Mutating a minibinder against Corallococcus phospholipase D

The target is phospholipase D from Corallococcus, possibly a single domain of it: MNFEAFPVSEGMLLHDGDYAPFAASWFALARKRLWVSVFIIDTRVLKDPLRSVRGLVEQLAQARWRNVDVRVLVGVSDTPEVHIANTTSALYMRELGLPVRLFHSERHVSTHSKFVIVDDRVLLGSHNWTHSAFHVSHEDSLAVNSPQLAMGLGRDFDRLWAEGARKSEAAHAS

The starting minibinder: SLRQAKKEAKAVLSKIFAVERKIERNGGGASAEDRERLAELEAEFFEKLKPFKRENDRVFFTIDYDQ

Folding the sequences together gives this model.
């Protein structure tokens, strides 16, 4: 096990409701890649009454329209409300043309990570992509410029993204 | 088949999206009828998702990723 220090030029702490508008500003400026890993996302209209989640998703769609490499990994959960939120939201995002995969790993049942890579910048912290995270709960996330951290998280994302594409074998049919 | 079950689940989801688009066209205002309709459709969607527990969730999403 190796610990690797990653230099950062500056960090910004995003409390509570600061996350969504800040993330949107970074997404609007994305040029190369915009990779999202979230445990819970809920784009359902009645669960996103202020459209904060849909607003971020629309920025992802606009970035893809600009030919930015957009990818979204979404967690899995046996909790019915989380499962419905994530599945509905993943399919909603796919209707917008976004590449979306559910988390799959040989070693882990889900991802609890909440991070975004925007070019060489990283958002990482407690915020799920939900109305509650953006408007109700106390949350903290860090925004940093660090090509090295973006590369390190990017390698982890790439591995999990590849596992999410694995086709299920016909052996699961009865 | 799982492919047929996926088609049925996506059909229910399309109805959910249609109601949501109606609500958004009305500035986010949802009538009691719209709320009840969404609750019914979400319950139906959950039932259609039951064949896609854990491993079958991967089949649901993986089949579409090669496009």
């Amino acid at each position: 096990m190796n610990f690797e220090a990653f230099p950062v030029s500056e960090g910004m702490l995003l409390h509570d409701g600061d996350y969504a508008p800040f993330a949107a500003s970074w997404f609007a400026l994305a040029r190369k890649r915009l990779w999202v890993s979230v445990f819970i996302i809920d784009t359902r209209v009645l669960k996103d009454p202020l459209r904060s989640v849909r607003g971020l998703v629309e920025q992802l769609a606009q970035a893809r329209w600009r030919n930015v490499d957009v990818r979204v990994l979404v967690g899995v959960s046996d909790t019915p409300e989380v499962h419905i939120a994530n599945t509905t939201s993943a399919l909603y995002m796919r209707e917008l043309g976004l590449p979306v995969r559910l988390f799959h790993s040989e070693r882990h049942v889900s991802t609890h990570s909440k991070f975004v890579i925007v070019d060489d910048r990283v958002l990482l912290g407690s915020h799920n992509w939900t109305h509650s995270a953006f408007h109700v709960s106390h949350e903290d996330s860090l925004a940093v410029n660090s090509p090295q951290l973006a590369m390190g998280l990017g390698r982890d994302f790439d591995r999990l993204w590849a596992e999410g594409a694995r086709k299920s074998e016909a052996a699961h049919a009865s | 088949s799982l492919r047929q079950a996926k088609k049925e689940a996506k059909a229910v989801l399309s109805k959910i999206f249609a109601v949501e688009r109606k609500i958004e066209r009305n500035g986010g205002g949802a009538s009691a009828e719209d709320r009840e309709r969404l609750a019914e459709l979400e319950a139906e969607f959950f039932e259609k998702l039951k064949p896609f527990k854990r491993e079958n969730d991967r089949v649901f999403f993986t089949i579409d990723y090669d496009q």

Every structure and every effect on binding here is a prediction from a computer model, and none has been measured.

1. Does the Glu20Leu, Arg58His mutant hold the target more tightly than the starting design? Result: Seemingly not; its predicted grip loosens greatly. In the binder's first helix, Glu20 originally forms a salt bridge with target Arg54 and a hydrogen bond to the backbone of target Val45. In the third helix, Arg58 hydrogen-bonds to target His104. The mutant cannot be placed reliably on the target, and either change could be responsible.

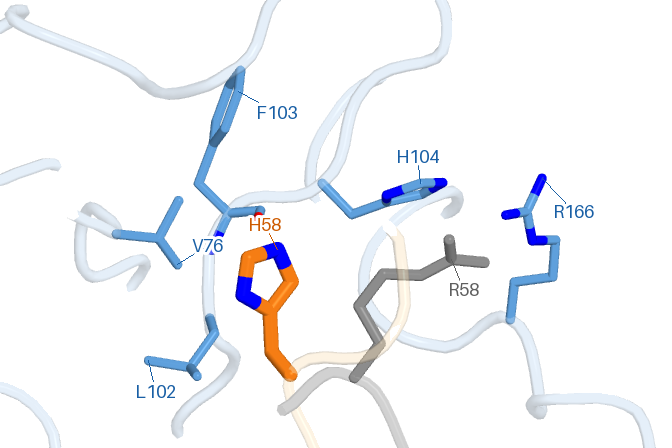
Arg58His, overlaid on the earlier pose, with the old side chain gray, the new one orange and target residues including Leu102, Phe103 and His104 blue. These views use one predicted model apiece and draw its polar contacts as dashes; a bond that most other predictions lack is treated as absent in the text.

2. Which way does the predicted affinity move with Glu20Ile? Result: Steeply downward. Again no trustworthy pose emerges. Isoleucine, like leucine, can make neither the salt bridge to target Arg54 nor the side-chain hydrogen bond to target Val45, so this position probably needs its carboxylate. The starting design remains the running best.

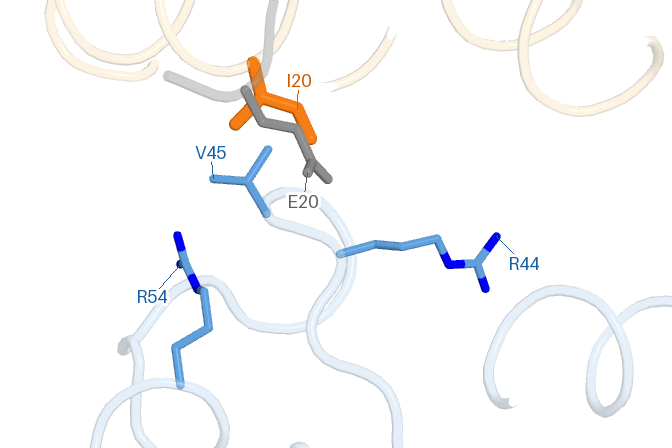
Glu20Ile beside target Arg44, Val45 and Arg54.

3. Would the binder bind better or worse after Phe46Tyr and Ile63Val? Result: Better, by prediction. In the second helix, Tyr46 rests against target Pro80 and Ile84, just as phenylalanine does. In the third, Val63 grazes target His172, where isoleucine has no lasting contact. These small differences do not explain the gain, but both mutations carry forward.

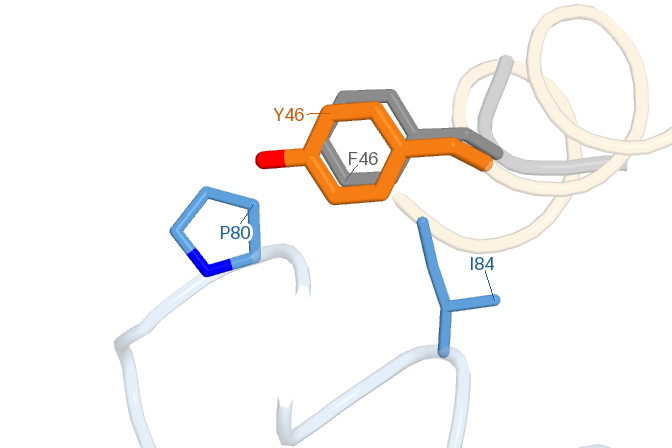
Phe46Tyr with target Pro80 and Ile84.

4. Is the Glu24Lys, Asp66Glu mutant a stronger or weaker binder than the running best? Result: Much weaker, as modelled. Glu24, in the first helix, pairs with target Arg51 and Arg54; lysine still touches target Val45 but brings a positive charge near that same Arg54. In the binder's tail, Glu66 loses the aspartate's salt bridge to target Arg94. Both losses plausibly hurt, and the pair is dropped.

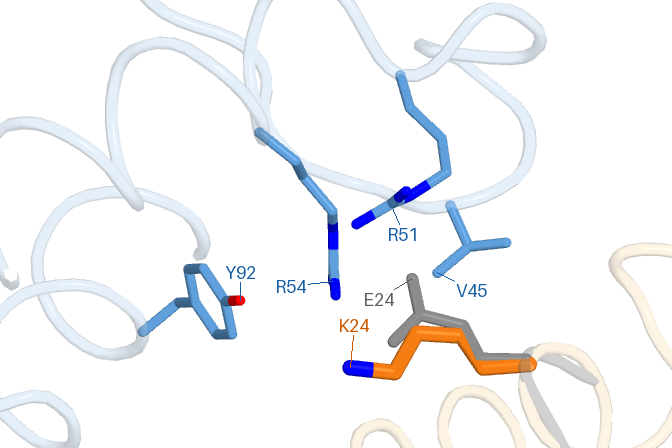
Glu24Lys among target Val45, Arg51, Arg54 and Tyr92.

5. Does the Thr62Leu mutant hold the target more tightly? Result: Seemingly yes, in the prediction. This third-helix position trades a hydrogen bond with target Ser168 for packing against target Thr87 and Leu91. The binder shifts: its Phe61 leaves those two residues, while its Val59 reaches target His104. Leucine probably suits this largely nonpolar patch, and the mutant becomes the running best.

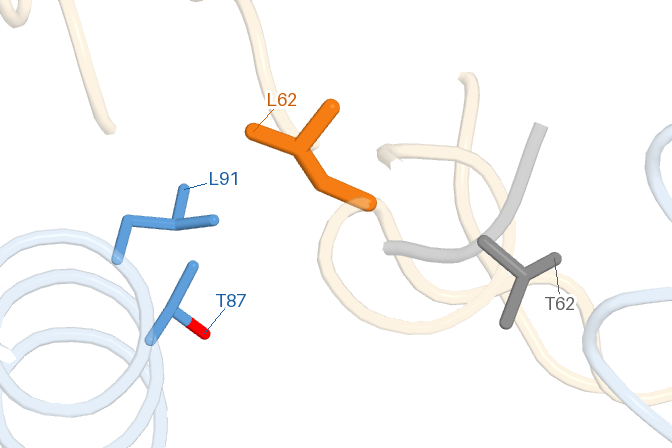
Thr62Leu with target Thr87 and Leu91, the old binder overlaid on the new pose.

6. Where does the computed affinity go with Lys10Arg, Ser14Arg and Glu55Gln? Result: Upward. In the binder's loop, Gln55 gains a backbone hydrogen bond with target Asp78, perhaps because a neutral residue approaches that acid more easily. In the first helix, Arg14 finds no steady partner and Arg10 sits near the like-charged target Arg94. No single mutation can take the credit, and all three are kept.

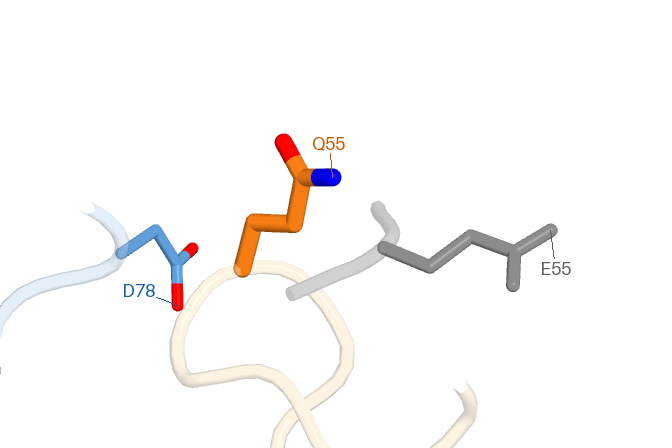
Glu55Gln beside target Asp78, the old binder overlaid on the new pose.

7. Would binding be better or worse after Val63Ile? Result: Far worse, the model predicts. By now Val63 nestles against target Leu91 and Leu102, with a backbone hydrogen bond to target Arg94. Isoleucine keeps the packing but bonds to target Ser168 instead, and binder Lys53 and Gln55 lose contacts with target Asp78. One extra carbon may be too much for this site, so valine stays.

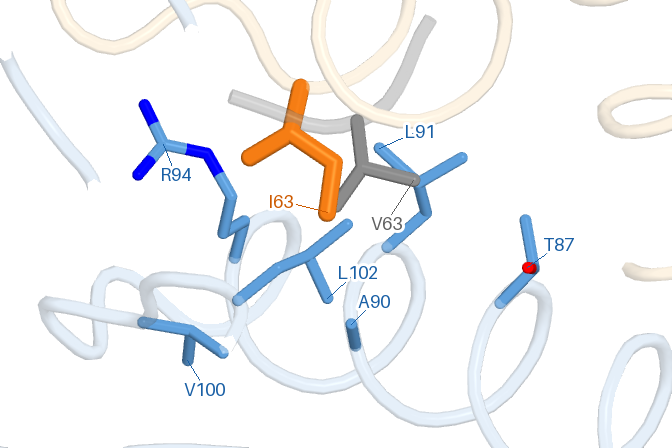
Val63Ile among target residues including Leu91, Arg94 and Leu102.

8. Is the Arg10Lys, Ile23Ser, Asp57His mutant stronger or weaker than the running best? Result: Much weaker, by prediction. In the loop, His57 loses the aspartate's salt bridge to target Lys167. In the first helix, Ser23 still meets target Val45 but offers less nonpolar surface, and Lys10 is clear of target Arg94. The pose shifts too, separating binder Glu20 from target Arg54. The blame cannot be divided, and none is kept.

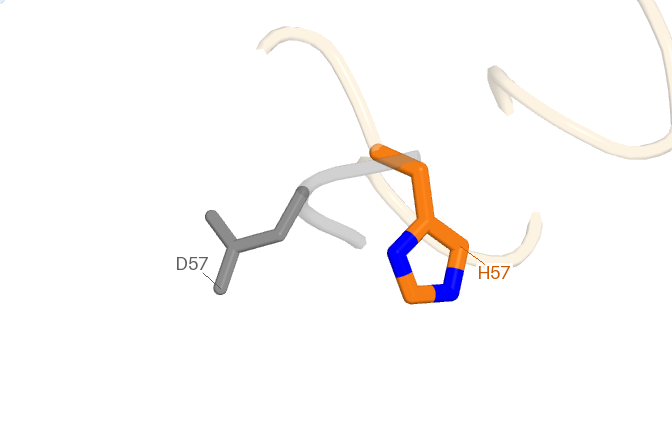
Asp57His, the old binder overlaid on the new pose, with no target residue near enough to draw.

9. Does the Asp57Leu, Phe60Ile mutant grip the target more tightly? Result: Seemingly not; its modelled hold loosens sharply. Leu57 touches target His104 but cannot form the salt bridge to target Lys167. In the third helix, Ile60 stays against target His104 and Lys167 but loses the ring's contact with target Leu102. The charge, the ring or both may matter, and both are retained.

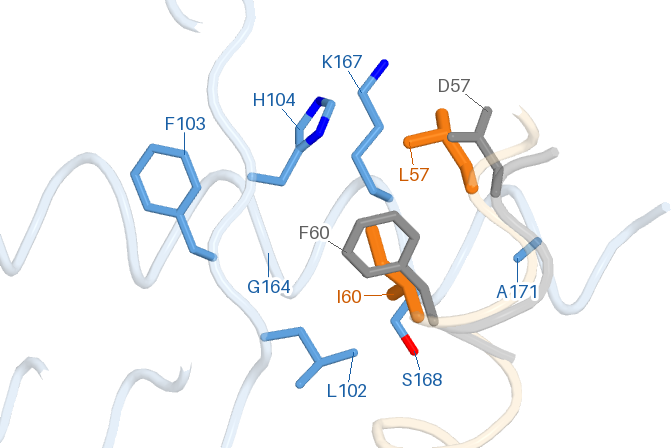
Phe60Ile and Asp57Leu with target residues including Leu102, His104, Lys167 and Ser168.

10. Which direction does the predicted affinity take with Arg54Ala, Val63Ile and Asp66Ser? Result: Far downward. The binder's own Arg54, in the loop, lies against target Val76 and Val109 and hydrogen-bonds with target Asp78 and Val109; alanine does none of this. Ser66 gives up the salt bridge to target Arg94, and Ile63 moves to target Ser168, Ala171 and His172 as the pose changes. Val63Ile is costly alone, so this discarded mutant says little about the other two.

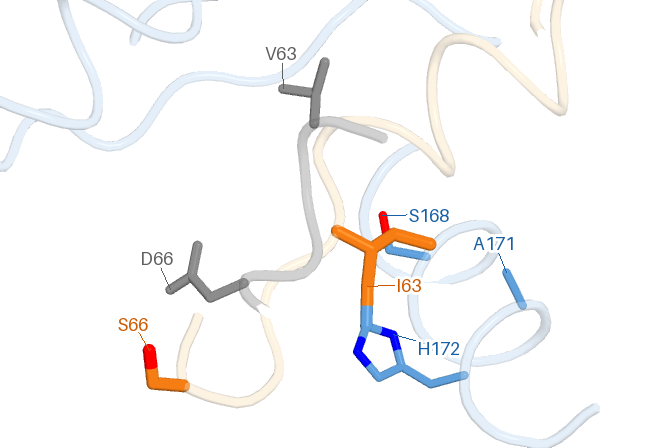
Val63Ile and Asp66Ser with target Ser168, Ala171 and His172, the old binder overlaid on the new pose.

11. Would the binder fare better or worse after Tyr46Ile? Result: Much worse, in predicted binding. Isoleucine keeps target Ile84 but misses Pro80, and the binder resettles, losing loop contacts with target His83, Asp78 and Val76. Phenylalanine and tyrosine both span Pro80 and Ile84, suggesting that the site favors an aromatic ring, a common partner for proline. Tyr46 stays.

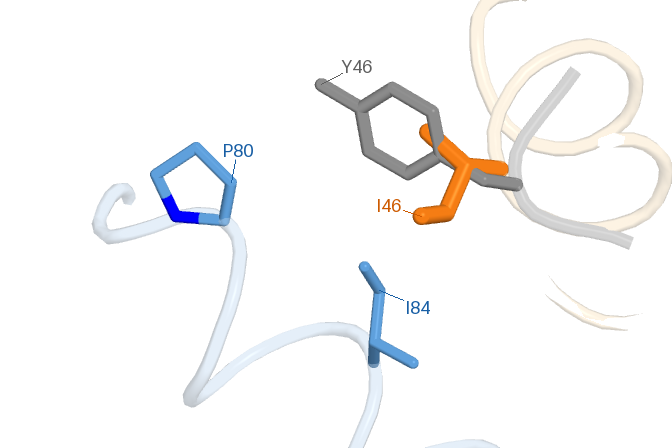
Tyr46Ile with target Pro80 and Ile84.

12. Is the Arg35Gln mutant a stronger or weaker binder than the running best? Result: Neither; it is predicted to be about on par. Either side chain at this second-helix position leans on target Leu46, so the contact probably needs no charge. The running best keeps Arg35.

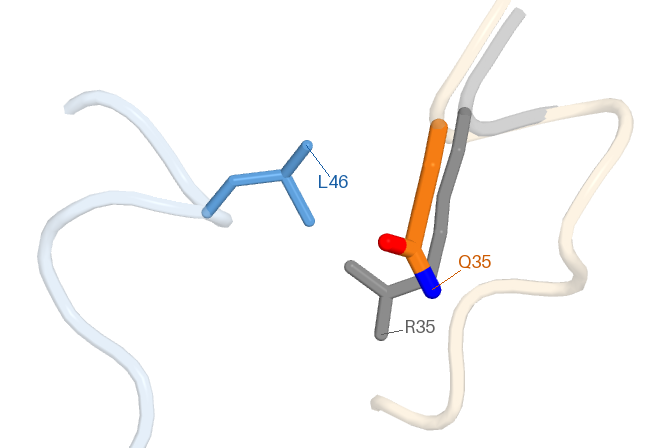
Arg35Gln beside target Leu46.

13. Does the Leu13Asn mutant hold on more tightly? Result: Seemingly not; its computed grip loosens. From the first helix, Leu13 covers target Thr88 and Leu91, whereas asparagine reaches only Leu91. New contacts appear elsewhere, but binder Phe52 and Lys53 lose theirs with target His83 and Asp78. A polar amide likely suits this greasy spot poorly, and leucine remains.

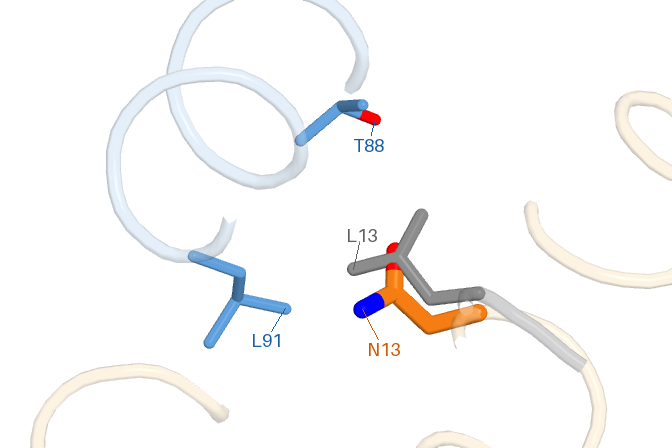
Leu13Asn with target Thr88 and Leu91.

14. How does the expected affinity move with Ile23Arg and Leu49Gly? Result: Sharply downward. Ile23 normally touches target Val45, while Leu49, in the second helix, lies across target His83, Ile84 and Thr87. The mutant has no dependable pose to inspect. Arginine puts charge at a nonpolar contact, and glycine removes packing and tends to destabilize helices, so either could be at fault. Neither is kept.

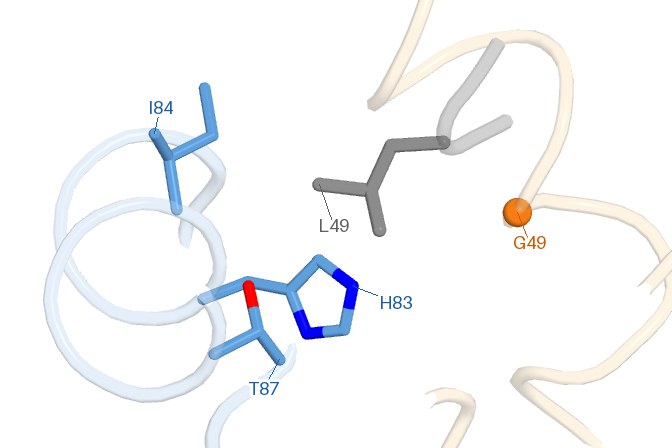
Leu49Gly with target His83, Ile84 and Thr87.

15. Would the binder bind better or worse after its own Arg54Asp mutation? Result: Far worse, according to the model. Aspartate loses the arginine's contacts with target Val76, Asp78 and Val109, and in the altered pose binder Leu49 leaves target Ile84 and Thr87. The new side chain is probably too short, as alanine seems to be, and may also be repelled by Asp78. Arginine stays.

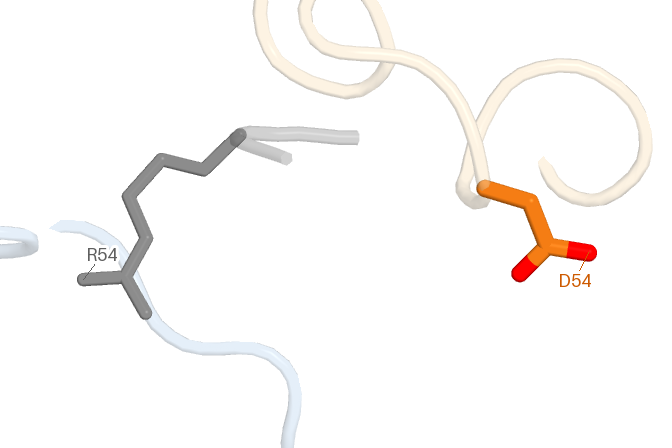
Binder Arg54Asp, the old binder overlaid on the new pose, with no target residue close enough to show.

16. Is the Phe17Leu, Phe52His mutant stronger or weaker than the running best? Result: Much weaker, as computed. In the first helix, Leu17 keeps target Leu91 and Tyr92 but falls short of Glu95. In the loop, His52 loses a backbone hydrogen bond with target His83, perhaps indirectly as the binder shifts. The two effects cannot be separated, and both mutations are set aside.

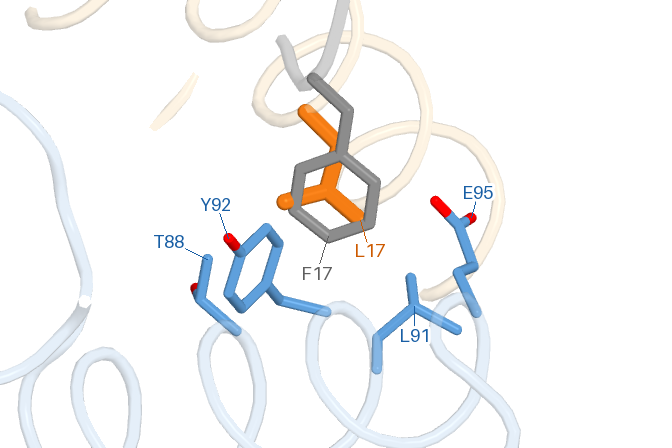
Phe17Leu with target Thr88, Leu91, Tyr92 and Glu95.

The best design overall is mutant 6, which carries Lys10Arg, Ser14Arg, Phe46Tyr, Glu55Gln, Thr62Leu and Ile63Val. It is predicted to bind far better than the start, with a confidently modelled interface.

Its sequence: SLRQAKKEARAVLRKIFAVERKIERNGGGASAEDRERLAELEAEFYEKLKPFKRQNDRVFFLVDYDQ

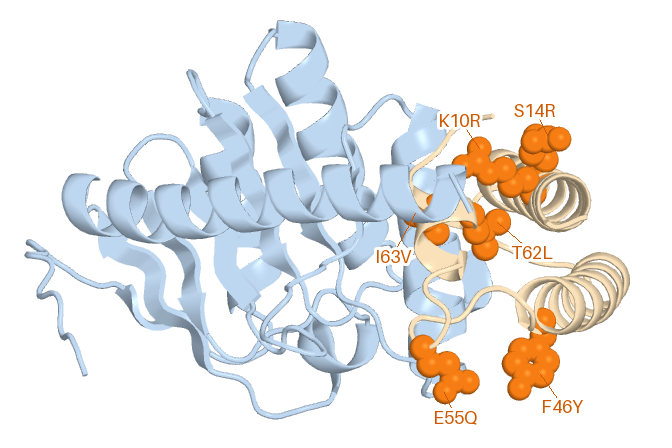
The final complex, with the target pale blue, the binder pale orange and the side chains that differ from the start as orange spheres.

So what does this target want? The predictions favor nonpolar side chains along target residues Pro80 to Tyr92. Single mutations support leucine at binder positions 13 and 62, an aromatic ring at 46 and a compact valine at 63, although Leu62 has no steady target contact in the final pose. Binder Phe17 and Leu49 cover the same stretch, with Ile23 and Phe60 packing to either side, but these are tested only in combinations.

Around that core, the predictions favor binder acids facing target bases: Glu20 against Arg54 and, less certainly, Glu24 against Arg51 and Arg54, Asp57 against Lys167, and Asp66 against Arg94. They also favor a long arginine at binder position 54, reaching target Val76 and Val109. They argue against removing or reversing those charges, placing an acid near target Asp78, making position 13 polar, or swapping in isoleucine at 46 or 63.